Scientist: The residue I'd look at first is a lysine on the target, a DUF559 domain-containing protein from Nostocales. The antibody's long CDR-H3 runs beside it. Here are the sequences.

Target: MRFSSQAEVEIAKALDRVNVFFLPKCLARLTDPRKTGSRGNIEPDFFVCYEGKCGILEVDGPSHKPESRVNEQERDRLFQHNGIAIVQRFTHSKCEQYPDEVVGEFLQLIKKIG

Starting VH and VL: VH: QVQLQESGPGLVKPSETLSLTCTVSGGSIDIILSNWGWIRQPPGKGLEWIGSIYTSGRTFYNPSLKSRVTISVDTSKNQFSLKMNSMTAADTAVYYCARIELSSTDPMSDDSSLYFAYWGQGTLVTVSS VL: QSALTQPPSVSGAPGQRVAISCTGSSANIGALNPVHWYQQLPRTAPKLLIYGNSKRPSGVPDRFSGSQSGTSASLVITGLQPEDEADYFCQSEGDSRRDLVFGTGTKVTVL

Predicted starting complex, target first:
Amino acid sequence: MRFSSQAEVEIAKALDRVNVFFLPKCLARLTDPRKTGSRGNIEPDFFVCYEGKCGILEVDGPSHKPESRVNEQERDRLFQHNGIAIVQRFTHSKCEQYPDEVVGEFLQLIKKIG
Amino acid sequence: QVQLQESGPGLVKPSETLSLTCTVSGGSIDIILSNWGWIRQPPGKGLEWIGSIYTSGRTFYNPSLKSRVTISVDTSKNQFSLKMNSMTAADTAVYYCARIELSSTDPMSDDSSLYFAYWGQGTLVTVSS
Amino acid sequence: QSALTQPPSVSGAPGQRVAISCTGSSANIGALNPVHWYQQLPRTAPKLLIYGNSKRPSGVPDRFSGSQSGTSASLVITGLQPEDEADYFCQSEGDSRRDLVFGTGTKVTVL
Repeated sequence: MRFSSQAEVEIAKALDRVNVFFLPKCLARLTDPRKTGSRGNIEPDFFVCYEGKCGILEVDGPSHKPESRVNEQERDRLFQHNGIAIVQRFTHSKCEQYPDEVVGEFLQLIKKIG
Repeated sequence: QVQLQESGPGLVKPSETLSLTCTVSGGSIDIILSNWGWIRQPPGKGLEWIGSIYTSGRTFYNPSLKSRVTISVDTSKNQFSLKMNSMTAADTAVYYCARIELSSTDPMSDDSSLYFAYWGQGTLVTVSS
Repeated sequence: QSALTQPPSVSGAPGQRVAISCTGSSANIGALNPVHWYQQLPRTAPKLLIYGNSKRPSGVPDRFSGSQSGTSASLVITGLQPEDEADYFCQSEGDSRRDLVFGTGTKVTVL
């Protein structure tokens, strides 16, 4: 398993500590409604299942910039269009320093959609 | 509301092990990755963090005490516990348990730190021959 | 050792303003490391007063306020009341962000 940053490593360890099913860095196939319904590839940071529900946990890069917010929102909408209701993004710093809180908060959000 | 109550012996002999338990009521300790801590205060002195534990079992300890301290959690009893070895007179203090929380729930904020949201009443532990 | 520094005592008359400083380093208070404050009334457990530099939990009067600048934080009590006579402690994370560190404590006396 290869991760792009220490923050992703810490999140994976925290997910393991709570014994939940997750797919790190998996290739996802989806439909882009803006491109005449084209099929495309996207790689969520973590696809997580908890108590029969699922969501995507995204870790921002260490040099997150304001101009990337539009692309992040479009990325989130693509997941949501393809049936993933929960897409939650966290800063690199919080994921690295507080991975247990990030995972706990994320899993609580997954529980609420039921 | 979440309430915490310390229990254990008030008197410990030098060189022996202190064992304290914190019972949580008004809420479950088995909240996903919740964080629980121990703090002590020698009479007339300041506060010292001893250590903390997440419900998953992950622990953090004050470096000056780490060699003597073990914190554990028992979710079935809604409790977490402190053991401190090799007690001396310098360890005489009021011991508090607490729930620890992160100061910002904004997932896009880097400006956060852990704090003690709820405290137990405290229990005096005296180390005496 | 890594304790945050507070003045040992401050005093004021009823209705006055008092301020308590909490000084750390650029590696703790100055490193996006919000400061929290606790009030400890005589012979009682500490109680959360301010968290995240300036946030008041429910039930804490608005005469208590907190702020942070540089390597220092400040707790201000306006309209000082006799029941505010207590010990006050600041707290943040230590330099490694893996330990929790209290200030040395300040006794507030209401004259």

Colleague: That is the target's Lys94. In the starting model, the backbones of VH Ser104 and Asp106 both hydrogen-bond to it. Nearby, the target offers greasy and aromatic surface at Phe90 and Tyr98, and acids at Asp100 and Glu101. Numbering is sequential along each chain. Every structure and every outcome we discuss is computed, and none has been measured.

Scientist: So each mutant is compared with the template, and replaces it only by ranking higher. Start in CDR-H2: lysine in place of VH Tyr54?

Colleague: Predicted affinity decreases sharply. Tyr54 packs against the target's Asp100 and Glu101 and hydrogen-bonds to Glu101; with lysine, the model finds no pose it trusts. Lysine's positive charge should suit those acids, so the missing aromatic ring is probably what costs more.

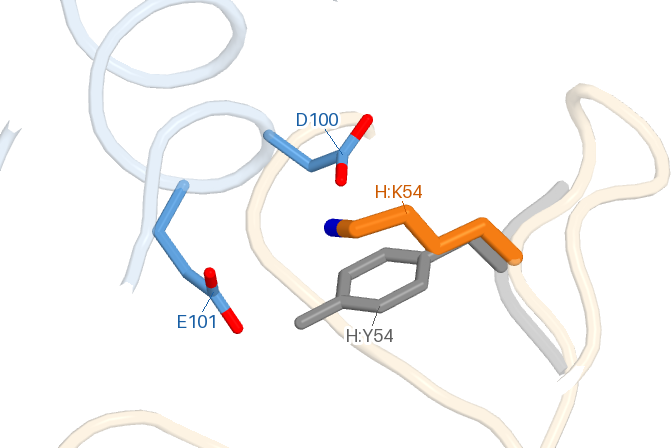
VH Tyr54 (gray) and its lysine replacement (orange), laid onto the earlier pose, near the target's Asp100 and Glu101 (blue). Here and below, any dashes link polar atoms that lie close in one sampled model; the text goes by what most predictions agree on, which may be fewer bonds.

Scientist: Next, in CDR-H3, leucine in place of VH Ser104?

Colleague: This mutant is much less likely to bind, by the model. Ser104 holds the target's Lys94 through its backbone, and no reliable pose remains with leucine. The swap exchanges a small polar side chain for a greasy one beside a charged lysine, which may be the problem.

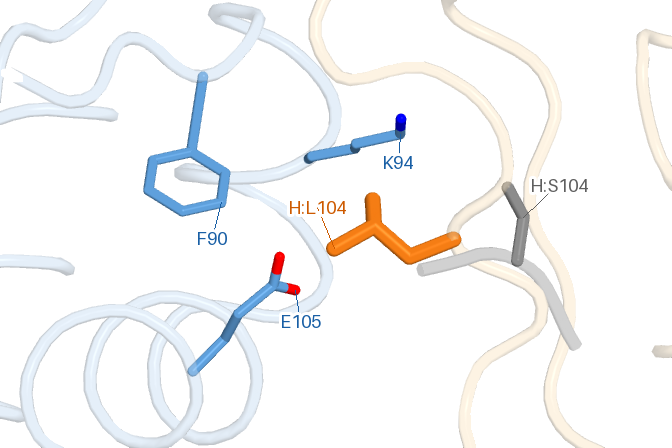
Leucine in place of VH Ser104, with the target's Phe90, Lys94 and Glu105.

Scientist: And one residue along, aspartate in place of VH Thr105?

Colleague: The predicted effect is strongly negative. Thr105 makes only light contact with the target's Lys94 and Glu105, and the mutant has no dependable pose. Repulsion from Glu105 is possible, but Lys94 should attract an aspartate, so the contacts leave this largely unexplained.

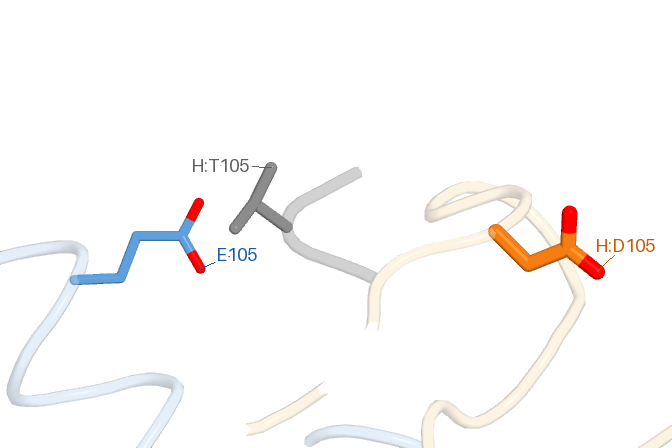
Aspartate in place of VH Thr105, laid onto the earlier pose, with the target's Glu105.

Scientist: Now a triple mutant: methionine in place of VH Ser109, threonine in place of VH Ser112, and tyrosine in place of VL Glu93?

Colleague: It ranks far lower. In the template, Ser109 lightly touches the target's Thr91 and Lys94, the Ser112 backbone hydrogen-bonds to Tyr98, and VL Glu93 hydrogen-bonds to and packs on Tyr98. None of these contacts can be confidently placed in the mutant. Tyrosine does remove an acid beside Tyr98, but the three swaps came together, so none can be blamed alone.

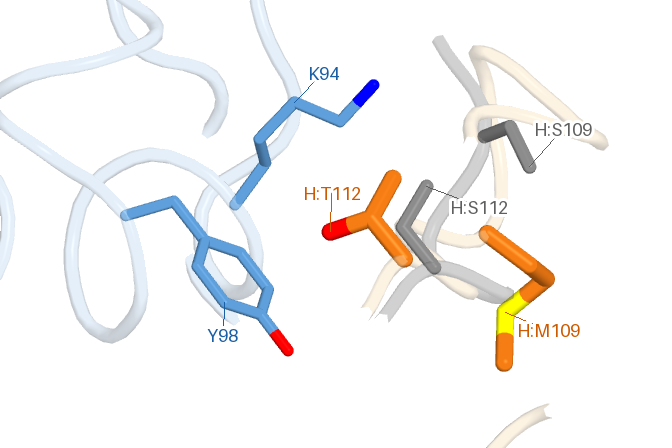
Methionine in place of VH Ser109 and threonine in place of VH Ser112, laid onto the earlier pose, with the target's Lys94 and Tyr98.

Scientist: Back to VH Ser104, this time with glycine in its place?

Colleague: Predicted binding is far weaker. The backbone bond to the target's Lys94 doesn't formally need a side chain, yet the model loses confidence in the pose. Glycine and leucine differ greatly in size but both lack serine's hydroxyl, so a small polar group may matter here.

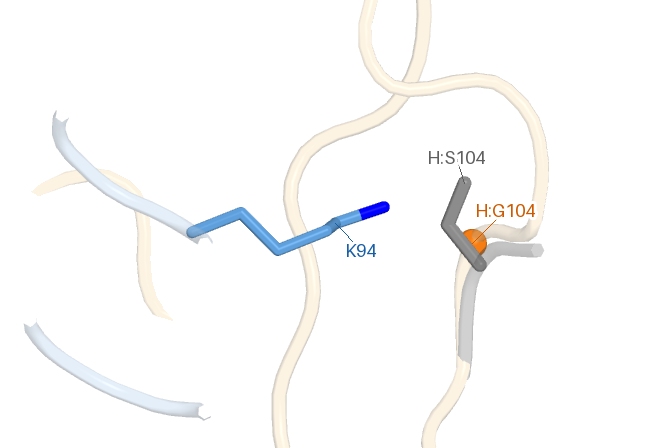
Glycine in place of VH Ser104, laid onto the earlier pose, with the target's Lys94.

Scientist: Glycine in place of VH Thr105, then?

Colleague: A large predicted loss. Threonine's light contacts with the target's Lys94 and Glu105 give way to no trustworthy placement. Glycine carries no charge, so repulsion cannot explain this result. The contacts are too slight to say why threonine is preferred.

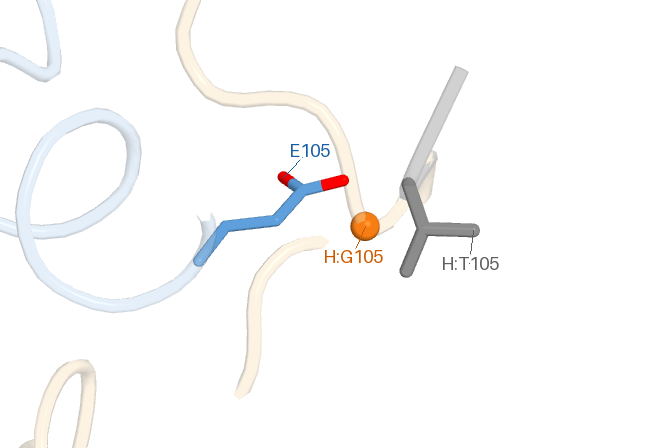
Glycine in place of VH Thr105, laid onto the earlier pose, with the target's Glu105.

Scientist: What about asparagine in place of VH Leu102, also in CDR-H3?

Colleague: Predicted affinity falls steeply. Leu102 packs on the target's Lys94, Tyr98 and Glu101, and the model cannot settle asparagine there. Asparagine is polar, so it likely gives up greasy contact, notably against Tyr98.

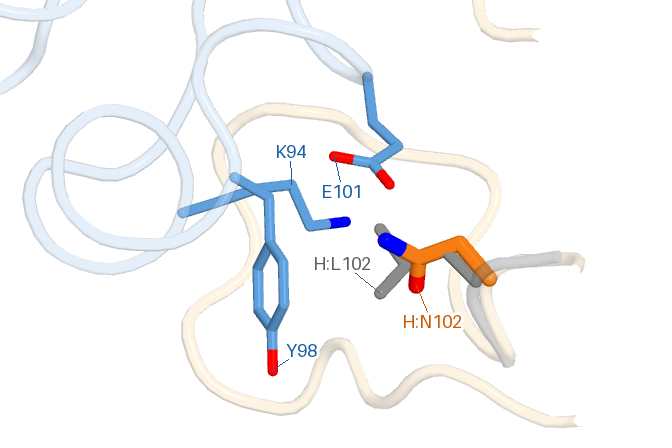
Asparagine in place of VH Leu102, laid onto the earlier pose, with the target's Lys94, Tyr98 and Glu101.

Scientist: Serine in place of VH Asp106?

Colleague: Predicted affinity increases, and this mutant becomes the template. Residue 106 keeps its backbone hydrogen bond to the target's Lys94. Around it, Ser104 now reaches Lys94 with its side chain instead of its backbone, Ser112 packs on Tyr98, and VL Arg97 packs on Gln97. In exchange, VH Ile32 loses packing on Gly104 and Met108 loses Thr91. Since the contact at 106 itself is unchanged, any benefit probably comes through the neighbors.

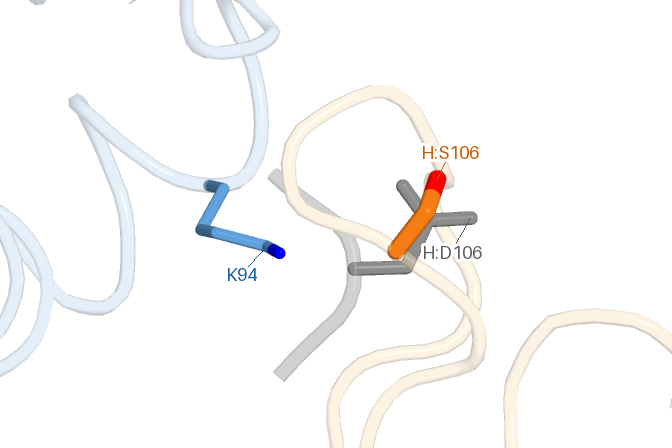
Serine in place of VH Asp106, with the target's Lys94.

Scientist: With Ser106 in the template, consider CDR-H2 again: tyrosine in place of VH Arg58?

Colleague: The mutant ranks far lower. Arg58 forms a salt bridge with the target's Asp100 and packs on Arg17, despite the like charge there. No confident arrangement survives the swap. Tyrosine is uncharged, so it cannot replace the salt bridge, and that is the likeliest cost.

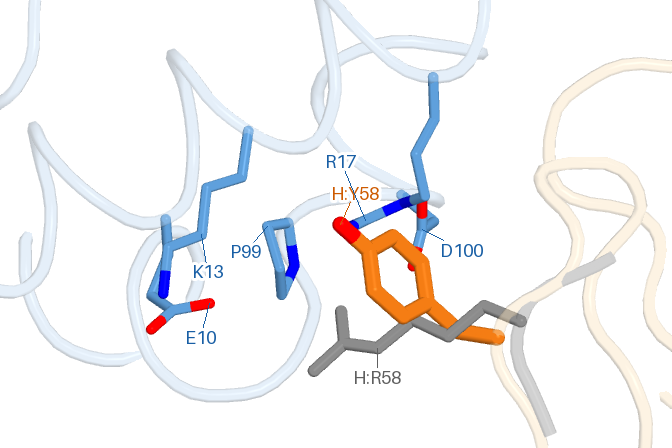
Tyrosine in place of VH Arg58, laid onto the earlier pose, with the target's Glu10, Lys13, Arg17, Pro99 and Asp100.

Scientist: Threonine in place of VH Ser56, two positions earlier?

Colleague: By the model, binding is much less likely. Ser56 only grazes the target's Arg17 and Asp100, and the threonine mutant gives no reliable pose. Both side chains are small and carry a hydroxyl, so the contacts don't explain so large a drop.

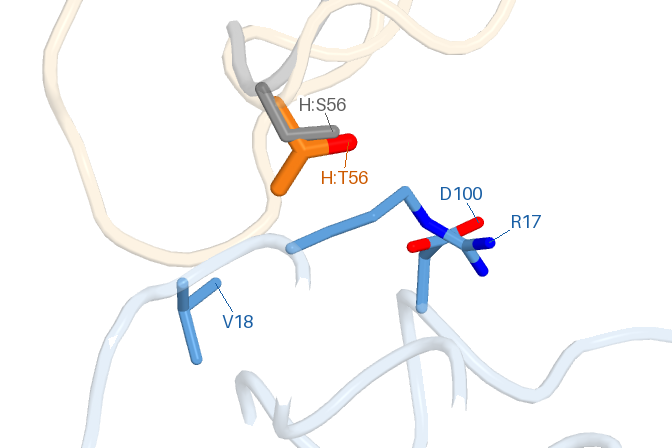
Threonine in place of VH Ser56, laid onto the earlier pose, with the target's Arg17, Val18 and Asp100.

Scientist: Three in CDR-H3 at once: isoleucine in place of VH Leu102, histidine in place of VH Ser109, and isoleucine in place of VH Ser113?

Colleague: The predicted effect is negative, and large. Leu102 packs on the target's Tyr98 and Glu101; Ser109 lies lightly against Thr91 and Lys94, and Ser113 against Tyr98. All three lose a credible placement. Isoleucine keeps position 102 greasy, so polarity can't be the complaint there, and nothing separates the three swaps.

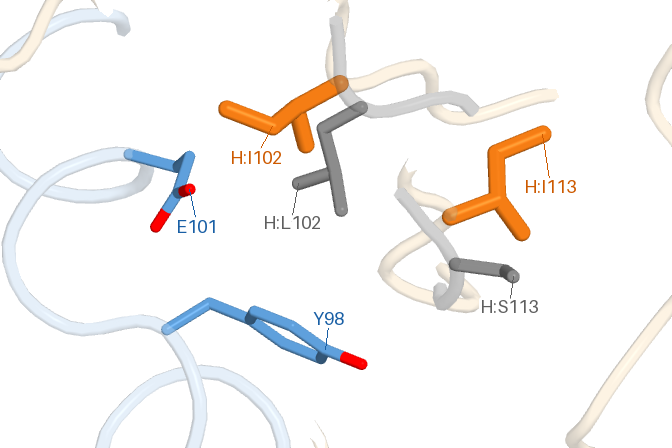
Isoleucine in place of VH Leu102 and of VH Ser113, laid onto the earlier pose, with the target's Tyr98 and Glu101.

Scientist: Another triple: histidine in place of VH Met108, isoleucine in place of VL Glu93, and glutamine in place of VL Arg97?

Colleague: Predicted binding is far weaker. Met108 packs on the target's Asp60, Arg89 and Phe90, while VL Glu93 and Arg97 both hydrogen-bond to Tyr98. The model no longer places any of them with confidence. Isoleucine's side chain cannot hydrogen-bond as glutamate's does, which may contribute, but the shares can't be divided.

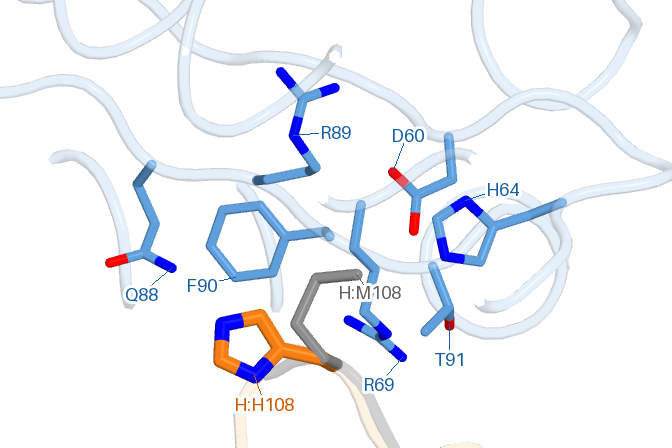
Histidine in place of VH Met108, with the target's Asp60, His64, Arg69, Gln88, Arg89, Phe90 and Thr91.

Scientist: Take VL Glu93 alone, with aspartate in its place?

Colleague: This one ranks higher and becomes the template. Aspartate keeps the hydrogen bond to the target's Tyr98 but gives up the packing. Elsewhere, VH Ser56 gains packing on Arg17 and VH Pro107 on Gln88, while VL Arg97 loses Gln97. A shorter acid apparently keeps the useful polar contact.

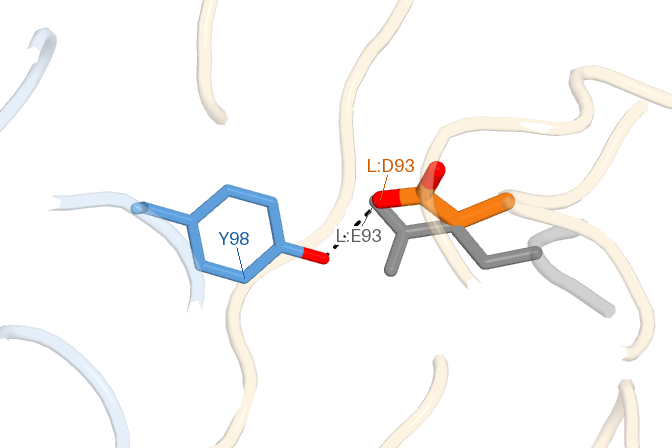
Aspartate in place of VL Glu93, with the target's Tyr98.

Scientist: Now a VH triple: proline in place of Ser28, isoleucine in place of Leu33, and threonine in place of Ser56?

Colleague: The predicted effect is positive, so all three swaps enter the template. Residue 28 has no steady target contact before or after. Ile33 keeps Leu33's packing on the target's Val18, Asp100, Val103 and Gly104, and Thr56 keeps the packing on Arg17. VH Ile32 trades Val18 for Gln108. The contacts hardly change, so they don't explain the gain. Threonine at 56 failed alone on an earlier template, so its effect seems to depend on context.

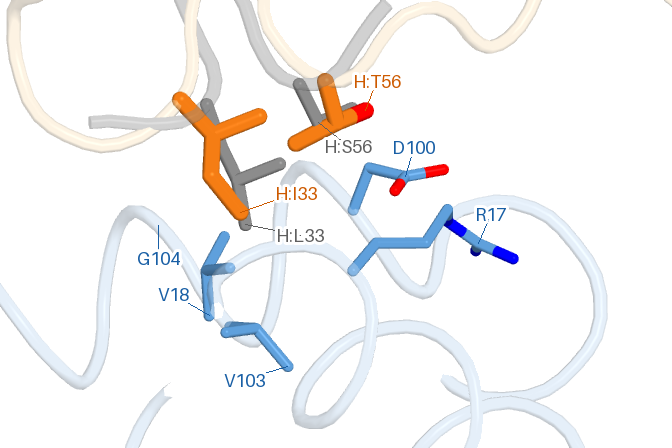
Isoleucine in place of VH Leu33 and threonine in place of VH Ser56, with the target's Arg17, Val18, Asp100, Val103 and Gly104.

Scientist: From there, histidine in place of VH Phe60, aspartate in place of VH Ser106, and glycine in place of VH Ser113?

Colleague: Predicted affinity decreases greatly. Phe60 has no steady target contact, Ser106 holds the target's Lys94 through its backbone, and Ser113 lightly touches Tyr98. The mutant has no pose to rely on. Aspartate at 106 is a suspect, having already lost to serine there, but this trio can't prove it.

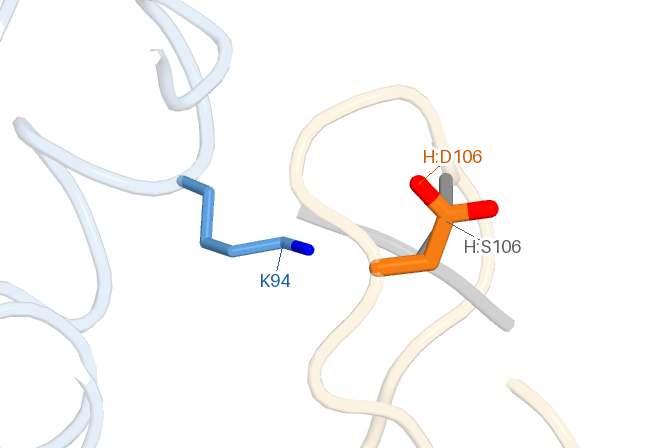
Aspartate in place of VH Ser106, laid onto the earlier pose, with the target's Lys94.

Scientist: Then isolate it: aspartate in place of VH Ser106 and nothing else?

Colleague: It ranks far lower on its own. The pose shifts, leaving Asp106 just grazing the target's Gln108. Hydrogen bonds to Lys94 from Ser104, Pro107 and Ser109 vanish, along with that of residue 106 itself. Opposite charges should attract, so charge doesn't explain the loss; the visible cost is the broken grip on Lys94.

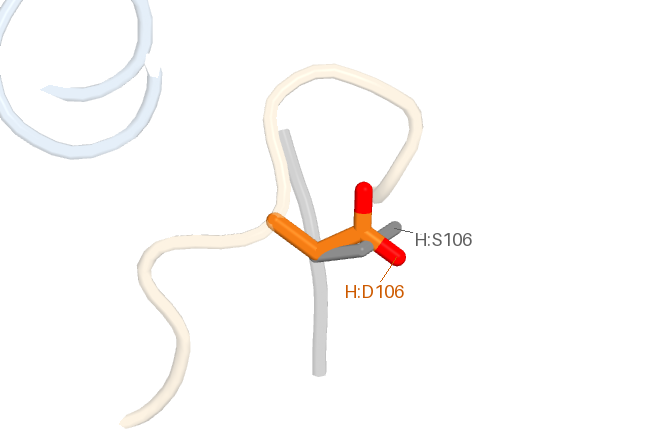
Aspartate in place of VH Ser106, with the old binder laid onto the new pose and no target residue close enough to be drawn.

Scientist: And tyrosine in place of VH Arg58, on this newer template?

Colleague: Again, predicted binding is much weaker. Arg58 still has its salt bridge to the target's Asp100 and its packing on Arg17, and tyrosine again yields no confident pose. The lost charge remains the likeliest reason.

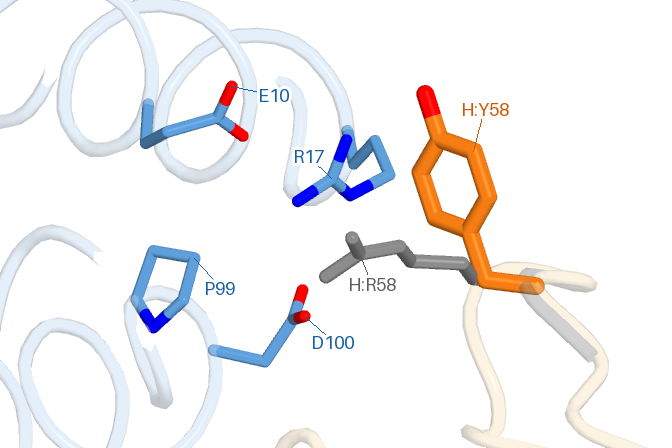
Tyrosine in place of VH Arg58, laid onto the earlier pose, with the target's Glu10, Arg17, Pro99 and Asp100.

Scientist: Which design is best overall?

Colleague: The template carrying VH Pro28, Ile33, Thr56 and Ser106 with VL Asp93. It ranks far higher than the start, though its predicted interface is only moderately confident.

Final VH and VL: VH: QVQLQESGPGLVKPSETLSLTCTVSGGPIDIIISNWGWIRQPPGKGLEWIGSIYTTGRTFYNPSLKSRVTISVDTSKNQFSLKMNSMTAADTAVYYCARIELSSTSPMSDDSSLYFAYWGQGTLVTVSS VL: QSALTQPPSVSGAPGQRVAISCTGSSANIGALNPVHWYQQLPRTAPKLLIYGNSKRPSGVPDRFSGSQSGTSASLVITGLQPEDEADYFCQSDGDSRRDLVFGTGTKVTVL

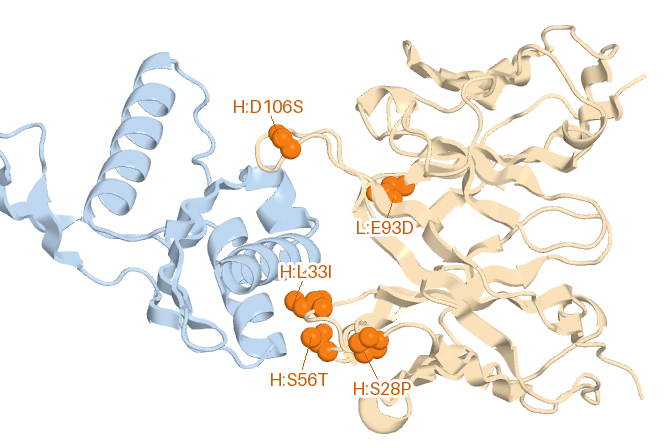
The whole final complex, with the target in pale blue, the binder in pale orange, and side chains that differ from the start as orange spheres.

Scientist: So what does this target want from a binder?

Colleague: The predictions favor a CDR-H3 that grips the target's Lys94: serine at VH 104, where leucine and glycine both fail, and serine rather than aspartate at 106. Threonine at 105 is also best kept, for reasons the contacts don't show. VH Leu102 should stay greasy against Tyr98, since asparagine fails; isoleucine failed only in company, so it remains open.

In CDR-H2, the predictions favor an aromatic tyrosine at 54 beside Asp100 and Glu101, and a positive arginine at 58 to pair with Asp100. On VL, a short acid at 93 suits Tyr98. Greasy residues at VH 33 and 108 fit their packing roles, although neither was tested alone. Threonine at VH 56 is acceptable in the final combination, but not proven helpful by itself. What to avoid, by the model, is losing the charge at 58, the ring at 54, or the small polar side chains that sit beside Lys94.